Substitutions in a minibinder against threonine ammonia-lyase

The target was threonine ammonia-lyase: MLCDYLVQILTARVYDVAQETPLESAPNLSARLNNKLLLKREDMQSVFSFKLRGAYNKMAHLSPNLLKKGVIAASAGNHAQGVALGASKLGTKAIIVMPVTTPQVKVNAVKARGGEVILYGDTFDESCAYARQLETEKGLTFIHPFDDPYVIAGQGTIGMEILRQYQQPIHAIFVAIGGGD

The starting binder had 63 residues: MNFGPFASERAQRRYMRRLERELRRAIREAGAPPGSRLIQIFSPPANALSDDPGEPTVEYIRL

Predicted complex (target, then binder):
Amino acid sequence: MLCDYLVQILTARVYDVAQETPLESAPNLSARLNNKLLLKREDMQSVFSFKLRGAYNKMAHLSPNLLKKGVIAASAGNHAQGVALGASKLGTKAIIVMPVTTPQVKVNAVKARGGEVILYGDTFDESCAYARQLETEKGLTFIHPFDDPYVIAGQGTIGMEILRQYQQPIHAIFVAIGGGD
Amino acid sequence: MNFGPFASERAQRRYMRRLERELRRAIREAGAPPGSRLIQIFSPPANALSDDPGEPTVEYIRL
């Protein structure tokens, strides 16, 4: 299991759409936190997040027949933008299901990356259920935001970059989660 | 500095203040003594596109 993830990370295909991002010092924040903090600048990706890495890696490993049929996700956040852009790069369609209450700016961000947005449901759970229904009805492949080995391996390419960029011992790596993602 | 598609400089400052607070908590929980070498994967949430970027929760992996 763990060995399988290492191999998947080493063979991950993310750099068709993602860039290697800088690992930059943050001197003011470091001083306030009394630590040597570096920022891994995943905000510099074209979708402003690392989520493109995992989404693309999953889609890039689909069989040609599955890829041709298209992909679907339920997300209003960074995952949605990653799926939309990655699918556009691979020449397939992405259907993104979001709650009807999703702010227009988030809808527009997904459309700008080539996603086809369907507003359905009042909650994420209802949107997700509809996405799973469409997956079955249209033969689409659902792209999971985190619970998929290829998605995990794609996100893991961040770690490989850090190891190449910084050869001193690192006490911890931090990731912010939340904000309606 | 560009931290992704924040709706405004005010939204960006609000998010960064909240992130710093959560990061301070997470550093304490990770047991990182002063002067430790730390990495924050900086990837703002899609909520950053709205005027209120929300409240981040910081998770970590100790190495």

Nothing was measured in a laboratory; every structure and outcome here was a computed prediction.

With glutamate 20 changed to lysine and proline 33 to aspartate, the predicted verdict for binding was severe impairment. In the starting binder, helix residue Glu20 formed a salt bridge with target Arg32, and loop residue Pro33 grazed target Asn35 and His171. The variant could not be placed reliably on the target, so its contacts offered no explanation. The starting design remained the current lead.

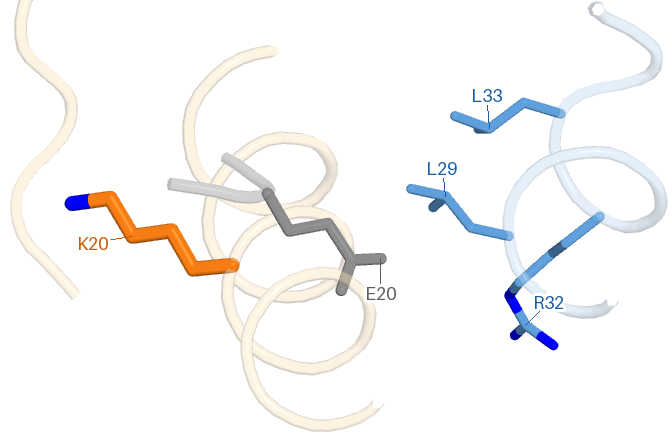
Glutamate 20 to lysine, with the old side chain in gray, the new one in orange, and target Leu29, Arg32 and Leu33 in blue. Each close-up shows one of several predicted models, with close polar atoms joined by dashes; the text counts only contacts that most of the models share.

Under the loop substitutions leucine 49 to glycine and proline 56 to arginine, the modelled interface became weaker. Arg56 rested against target Ile177 and Gly178, but Gly49 no longer covered target Val105, and binder Asn47 lost its hydrogen bond to target Lys106. Removing a hydrophobic anchor may have loosened the loop.

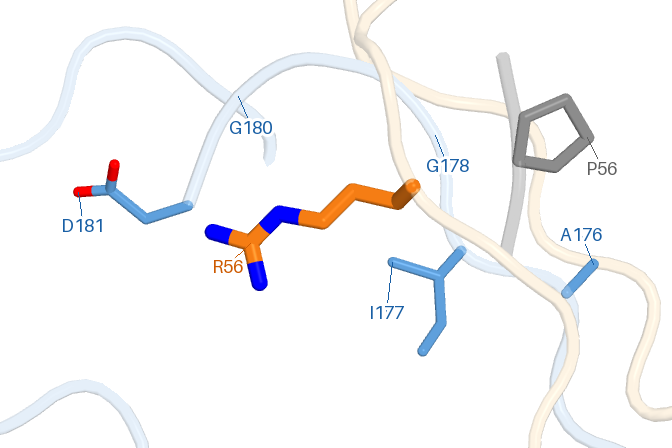
Proline 56 to arginine, beside target Ala176, Ile177 and Gly178.

Once leucine 19 was changed to methionine and leucine 38 to phenylalanine, the design became a weaker binder in the prediction. Helix position 19 stayed peripheral. On the first strand, Phe38 kept the leucine's contacts and added target Ala172, while binder Val58 left target Ala176. The larger ring may have disturbed an already snug fit.

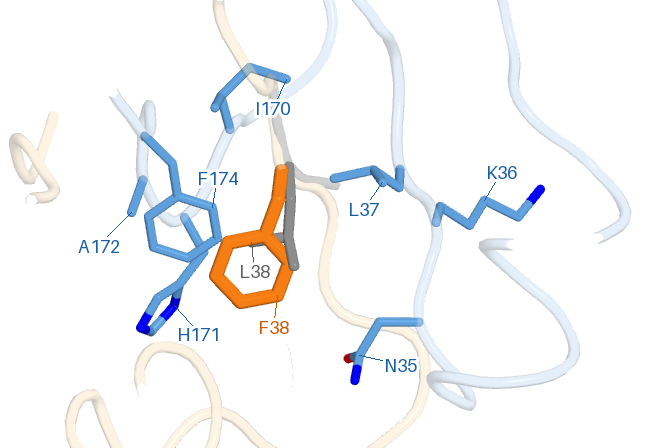
Leucine 38 to phenylalanine, among target Asn35, His171, Ala172 and Phe174.

With methionine 1 changed to glutamate and proline 44 to tyrosine, predicted affinity sank below that of the current lead. Position 1 had little contact to lose. Tyr44 gained packing and a backbone hydrogen bond with target Phe48, but its loop neighbors Ser43 and Ala46 lost, respectively, packing on target Phe50 and a hydrogen bond to target Asn78. The rigid proline may have held this loop in shape.

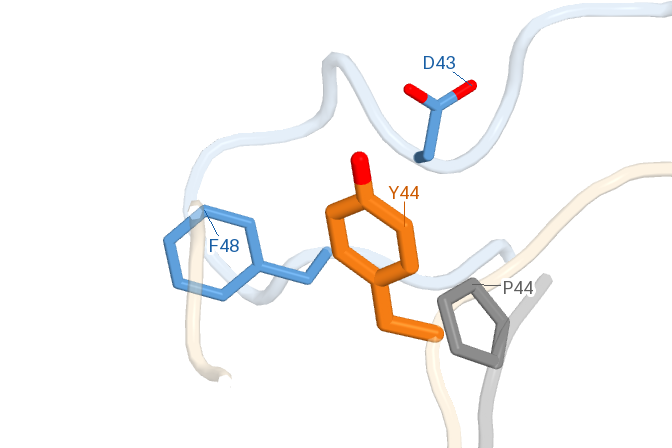
Proline 44 to tyrosine, beside target Asp43 and Phe48.

Changing glutamate 20 to aspartate and asparagine 47 to phenylalanine was expected to weaken binding greatly. The shorter Asp20 kept the salt bridge to target Arg32 but no longer packed against it. Phe47 traded a hydrogen bond to target Lys106 for contact with Val105 and Ala109, apparently displacing binder Leu49 from Val105. Either substitution could have contributed.

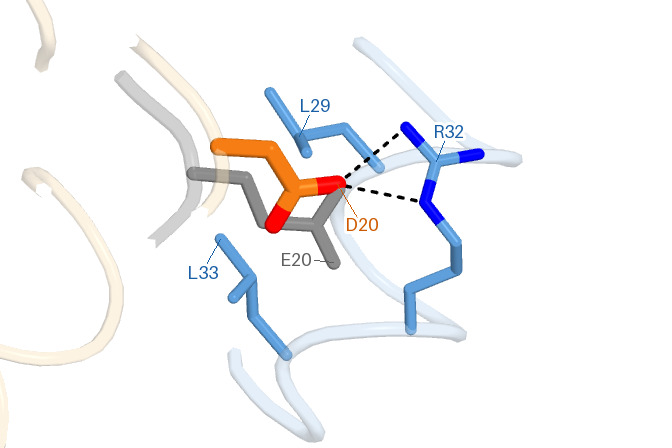
Glutamate 20 to aspartate, beside target Leu29, Arg32 and Leu33.

Serine 43 to glutamate and alanine 46 to aspartate moved computed binding up from the current lead. In the loop after the first strand, Glu43 reached farther than serine, forming a salt bridge with target Lys51 and hydrogen bonds with Ser49 and Asn78. Asp46 stayed against target Gly77 and bonded to both the backbone and side chain of Asn78. Carboxylates appeared to suit this polar site, and the variant became the current lead.

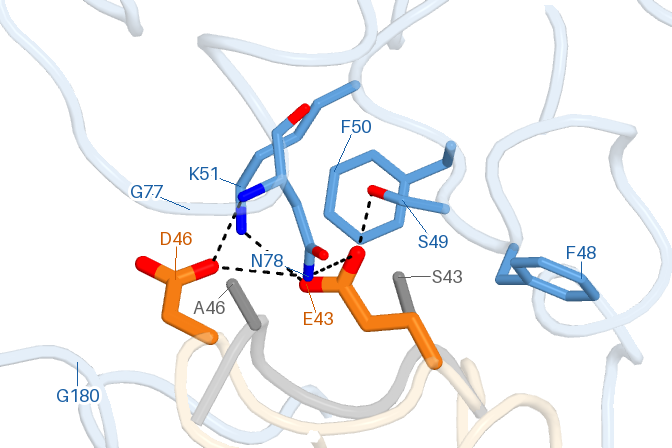
Serine 43 to glutamate and alanine 46 to aspartate, with target Ser49, Lys51, Gly77 and Asn78.

When alanine 30 was changed to tyrosine and serine 36 to methionine, the predicted result was impaired binding. Tyr30, on the helix, added packing on target Ala172, and loop residue Met36 kept the serine's contacts. Binder Ala32 and Leu38, however, lost their packing on target His171, suggesting that the added bulk crowded this corner.

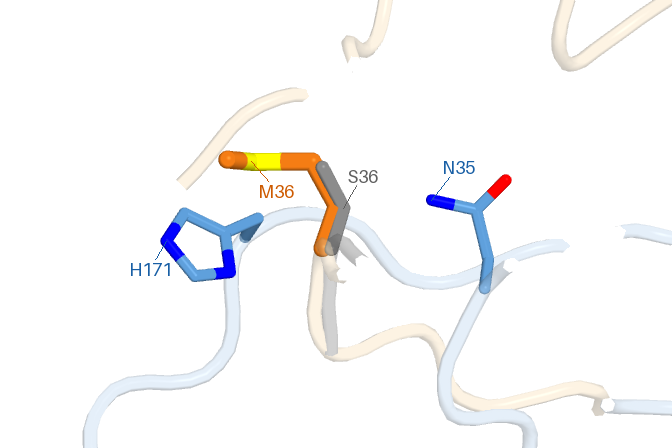
Serine 36 to methionine, beside target Asn35 and His171.

Under glycine 4 to aspartate and aspartate 46 to methionine, the computed interface weakened. Asp4, in the N-terminal loop, found no stable partner. Met46 still lay against target Gly77 and Asn78 but made none of the aspartate's hydrogen bonds, and binder Glu43 lost its salt bridge to target Lys51. Disruption of this polar network was the likelier cause.

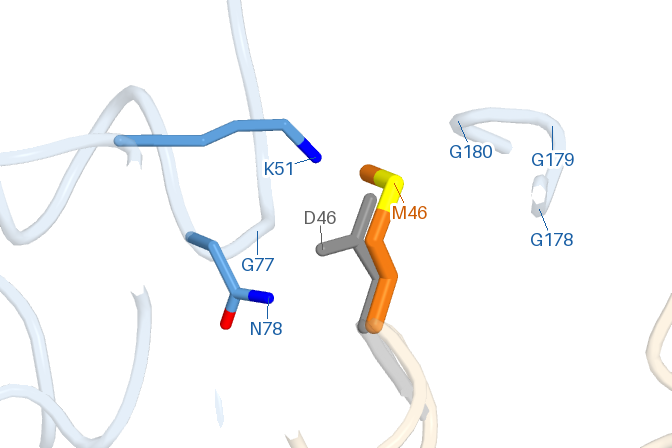
Aspartate 46 to methionine, near target Lys51, Gly77 and Asn78.

Once glycine 4 was changed to tyrosine and proline 5 to glycine, the design was predicted to bind more tightly. Where glycine had only brushed the surface, Tyr4 lay against target Asp43, Met44 and Phe48, and its backbone hydrogen-bonded to that aspartate. Gly5 gave up most of the proline's contact with target Phe48, but its flexibility may have let the loop settle. Both substitutions entered the current lead.

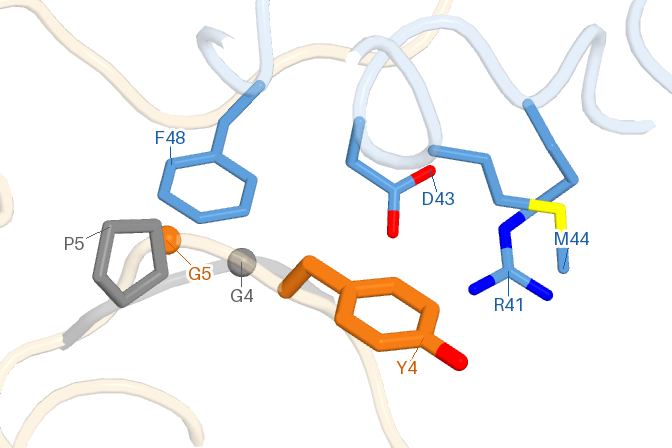
Glycine 4 to tyrosine and proline 5 to glycine, with target Arg41, Asp43, Met44 and Phe48.

With asparagine 2 changed to arginine and glutamine 40 to leucine, predicted affinity stayed about level, and the current lead was retained. Position 2 still bonded to target Arg41 through its backbone. Leu40, on the first strand, preserved backbone pairing with target Leu38 and Lys40 and packing on Leu39 and Phe174. Neither amide side chain seemed essential.

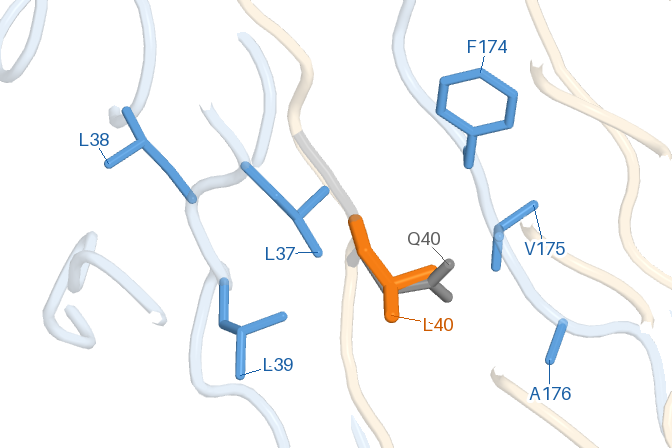
Glutamine 40 to leucine, near target Leu39 and Phe174.

Proline 33 to alanine with tyrosine 60 to aspartate was expected to weaken binding. Position 33 remained marginal. On the second strand, Asp60 lost the tyrosine's contact with target Phe174, binder Val58 also left that ring, and binder Thr57 lost its backbone bond to target Ile177. A small charged group probably served this hydrophobic surface poorly.

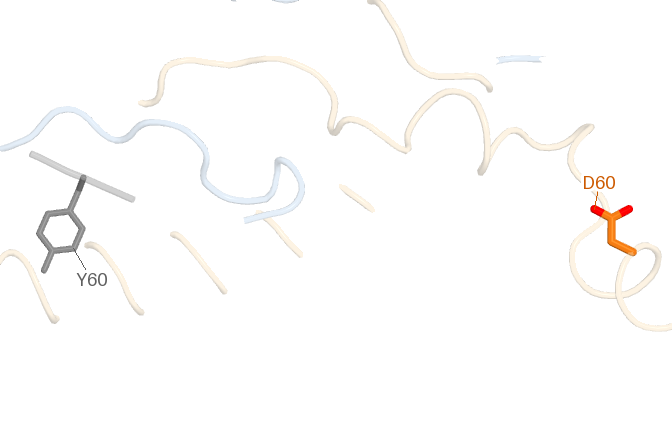
Tyrosine 60 to aspartate, with the old binder laid onto the new pose and no target residue near enough to draw.

Glutamate 59 to serine and tyrosine 60 to phenylalanine left computed binding roughly flat, and neither was carried forward. Ser59 kept the backbone bond to target Val175 and the contact with Ile177, while Phe60 still met target Phe174. The ring at position 60 thus appeared to matter more than its hydroxyl.

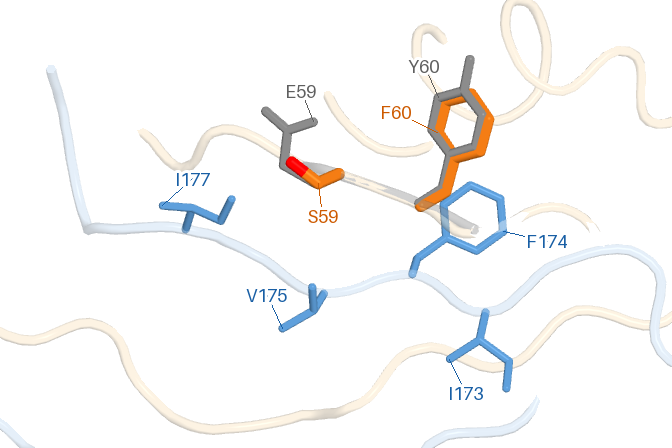
Glutamate 59 to serine and tyrosine 60 to phenylalanine, along target Ile173, Phe174, Val175 and Ile177.

For glycine 5 to proline with glutamate 55 to arginine, the predicted verdict was impairment. Loop position 55 only skimmed the target before and after. Pro5 regained target Phe48, but binder Asn2 lost its bond to target Arg41, and binder Phe3 came away from target Leu39 and Arg41. The restored proline may have restricted the N-terminal loop.

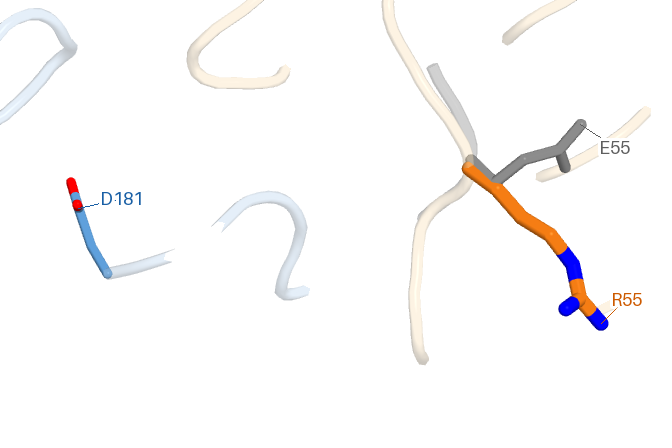
Glutamate 55 to arginine, with target Asp181.

Under glutamate 20 to lysine and glutamate 55 to asparagine, the modelled interface became neither clearly stronger nor weaker, and the current lead stood. Asn55 remained peripheral. Lys20 still packed against target Leu29 and Arg32, although like charges replaced the salt bridge. That bridge therefore seemed dispensable here, which cast suspicion on Asp33 in the first variant, though the background differed.

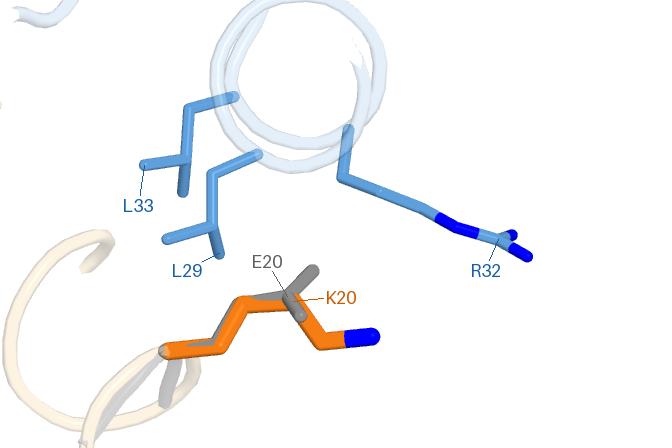
Glutamate 20 to lysine, facing target Leu29, Arg32 and Leu33.

Once tyrosine 4 was changed to asparagine and glutamine 40 to histidine, the design was predicted to bind about as tightly as the current lead, which was kept. Asn4 lost target Met44 but added hydrogen bonds to target Asp43. His40 preserved the strand pairing, reached target Val175 and Ala176, and bonded to the backbone of Phe174. These gains may have offset the missing tyrosine ring.

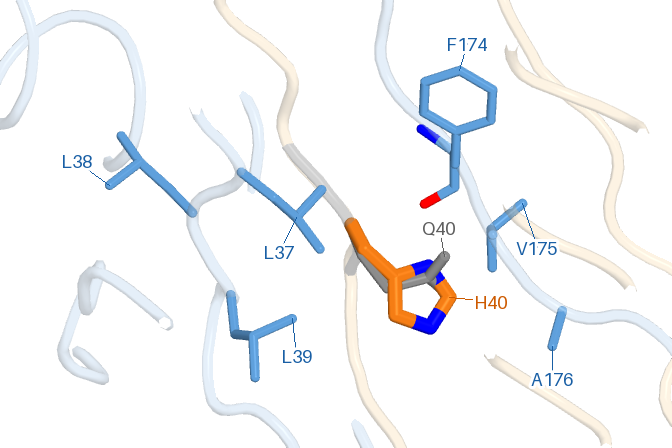
Glutamine 40 to histidine, among target Leu39, Phe174, Val175 and Ala176.

With methionine 1 changed to glutamate and leucine 38 to valine, expected affinity fell below that of the current lead. Position 1 again made little contact. Val38 kept its backbone bonds and touched target Leu37 and Phe174, but no longer reached Asn35 or His171. Valine may have underfilled the site, although a cost from Glu1 could not be excluded.

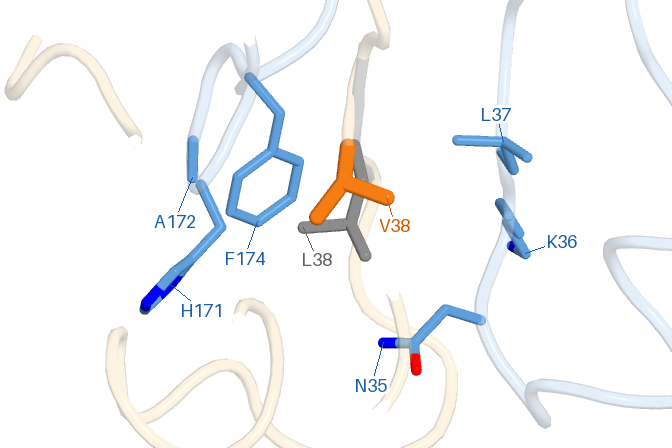
Leucine 38 to valine, among target Asn35, Leu37, His171 and Phe174.

Glutamate 20 to lysine with glutamine 40 to arginine was predicted to weaken binding. Lys20 again faced target Arg32 with a like charge. Arg40 kept the glutamine's contacts and bonded to the backbone of target Val175, but binder Thr57 lost its backbone pairing with target Ile177, and binder Val58 left target Ala176. Since Lys20 had been tolerated in this background, the long, charged arginine was the likelier cause.

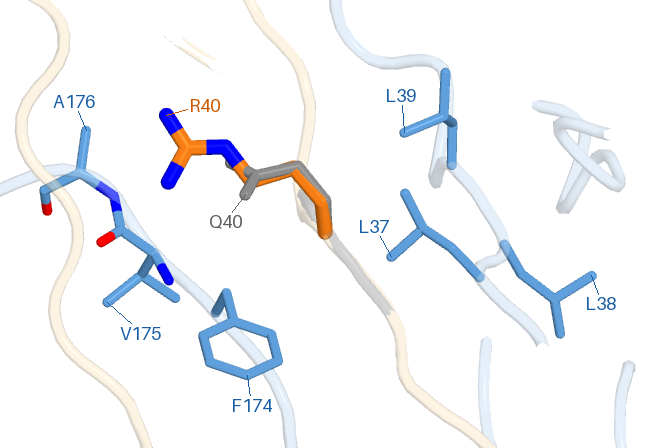
Glutamine 40 to arginine, among target Leu39, Phe174, Val175 and Ala176.

Phenylalanine 3 to asparagine and aspartate 46 to asparagine moved computed binding down from the current lead. Asn3 lost the ring's packing on target Leu39, Arg41 and Asp43, and binder Asn2 and Tyr4 lost backbone hydrogen bonds. Asn46 exchanged a bond to the side chain of target Asn78 for one to Asp181. Either the lost ring or the lost charge could have been responsible.

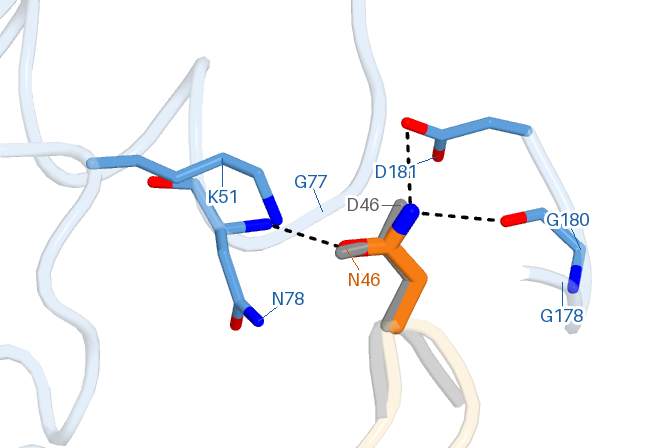
Aspartate 46 to asparagine, near target Gly77, Asn78 and Asp181.

The best design overall carried glycine 4 to tyrosine, proline 5 to glycine, serine 43 to glutamate and alanine 46 to aspartate. Its interface was modelled with confidence, and it was predicted to bind better than the starting design.

Its sequence was: MNFYGFASERAQRRYMRRLERELRRAIREAGAPPGSRLIQIFEPPDNALSDDPGEPTVEYIRL

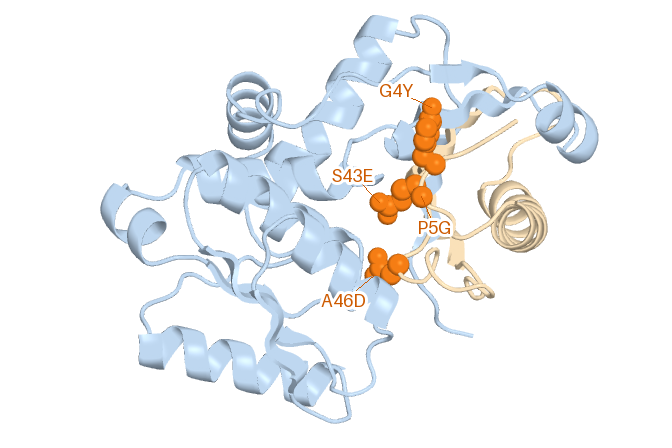
The whole final complex, with the target in pale blue, the binder in pale orange and side chains that differ from the start as orange spheres.

The predictions favored a binder whose strands, around positions 37 to 42 and 57 to 61, paired with the target's backbone, and whose Leu23, Ile27, Leu38, Val58 and Tyr60 gathered around target Phe174. Because substitutions came in pairs, preferences at single positions remained inferences. Binder position 38 appeared to need the size of leucine, position 60 an aromatic ring, and position 40 a side chain such as glutamine, leucine or histidine. The gains came with acidic residues at 43 and 46, near target Lys51 and Asn78, and with tyrosine and glycine at 4 and 5, following Phe3 across the surface around target Asp43.

The predictions disfavored variants that added bulk near target His171, resized binder Leu38, or placed arginine at 40 or aspartate at 60 beside target Phe174. They also argued against aspartate at binder position 33, and against replacing the binder's Phe3, Pro44, Asp46, Asn47 or Leu49.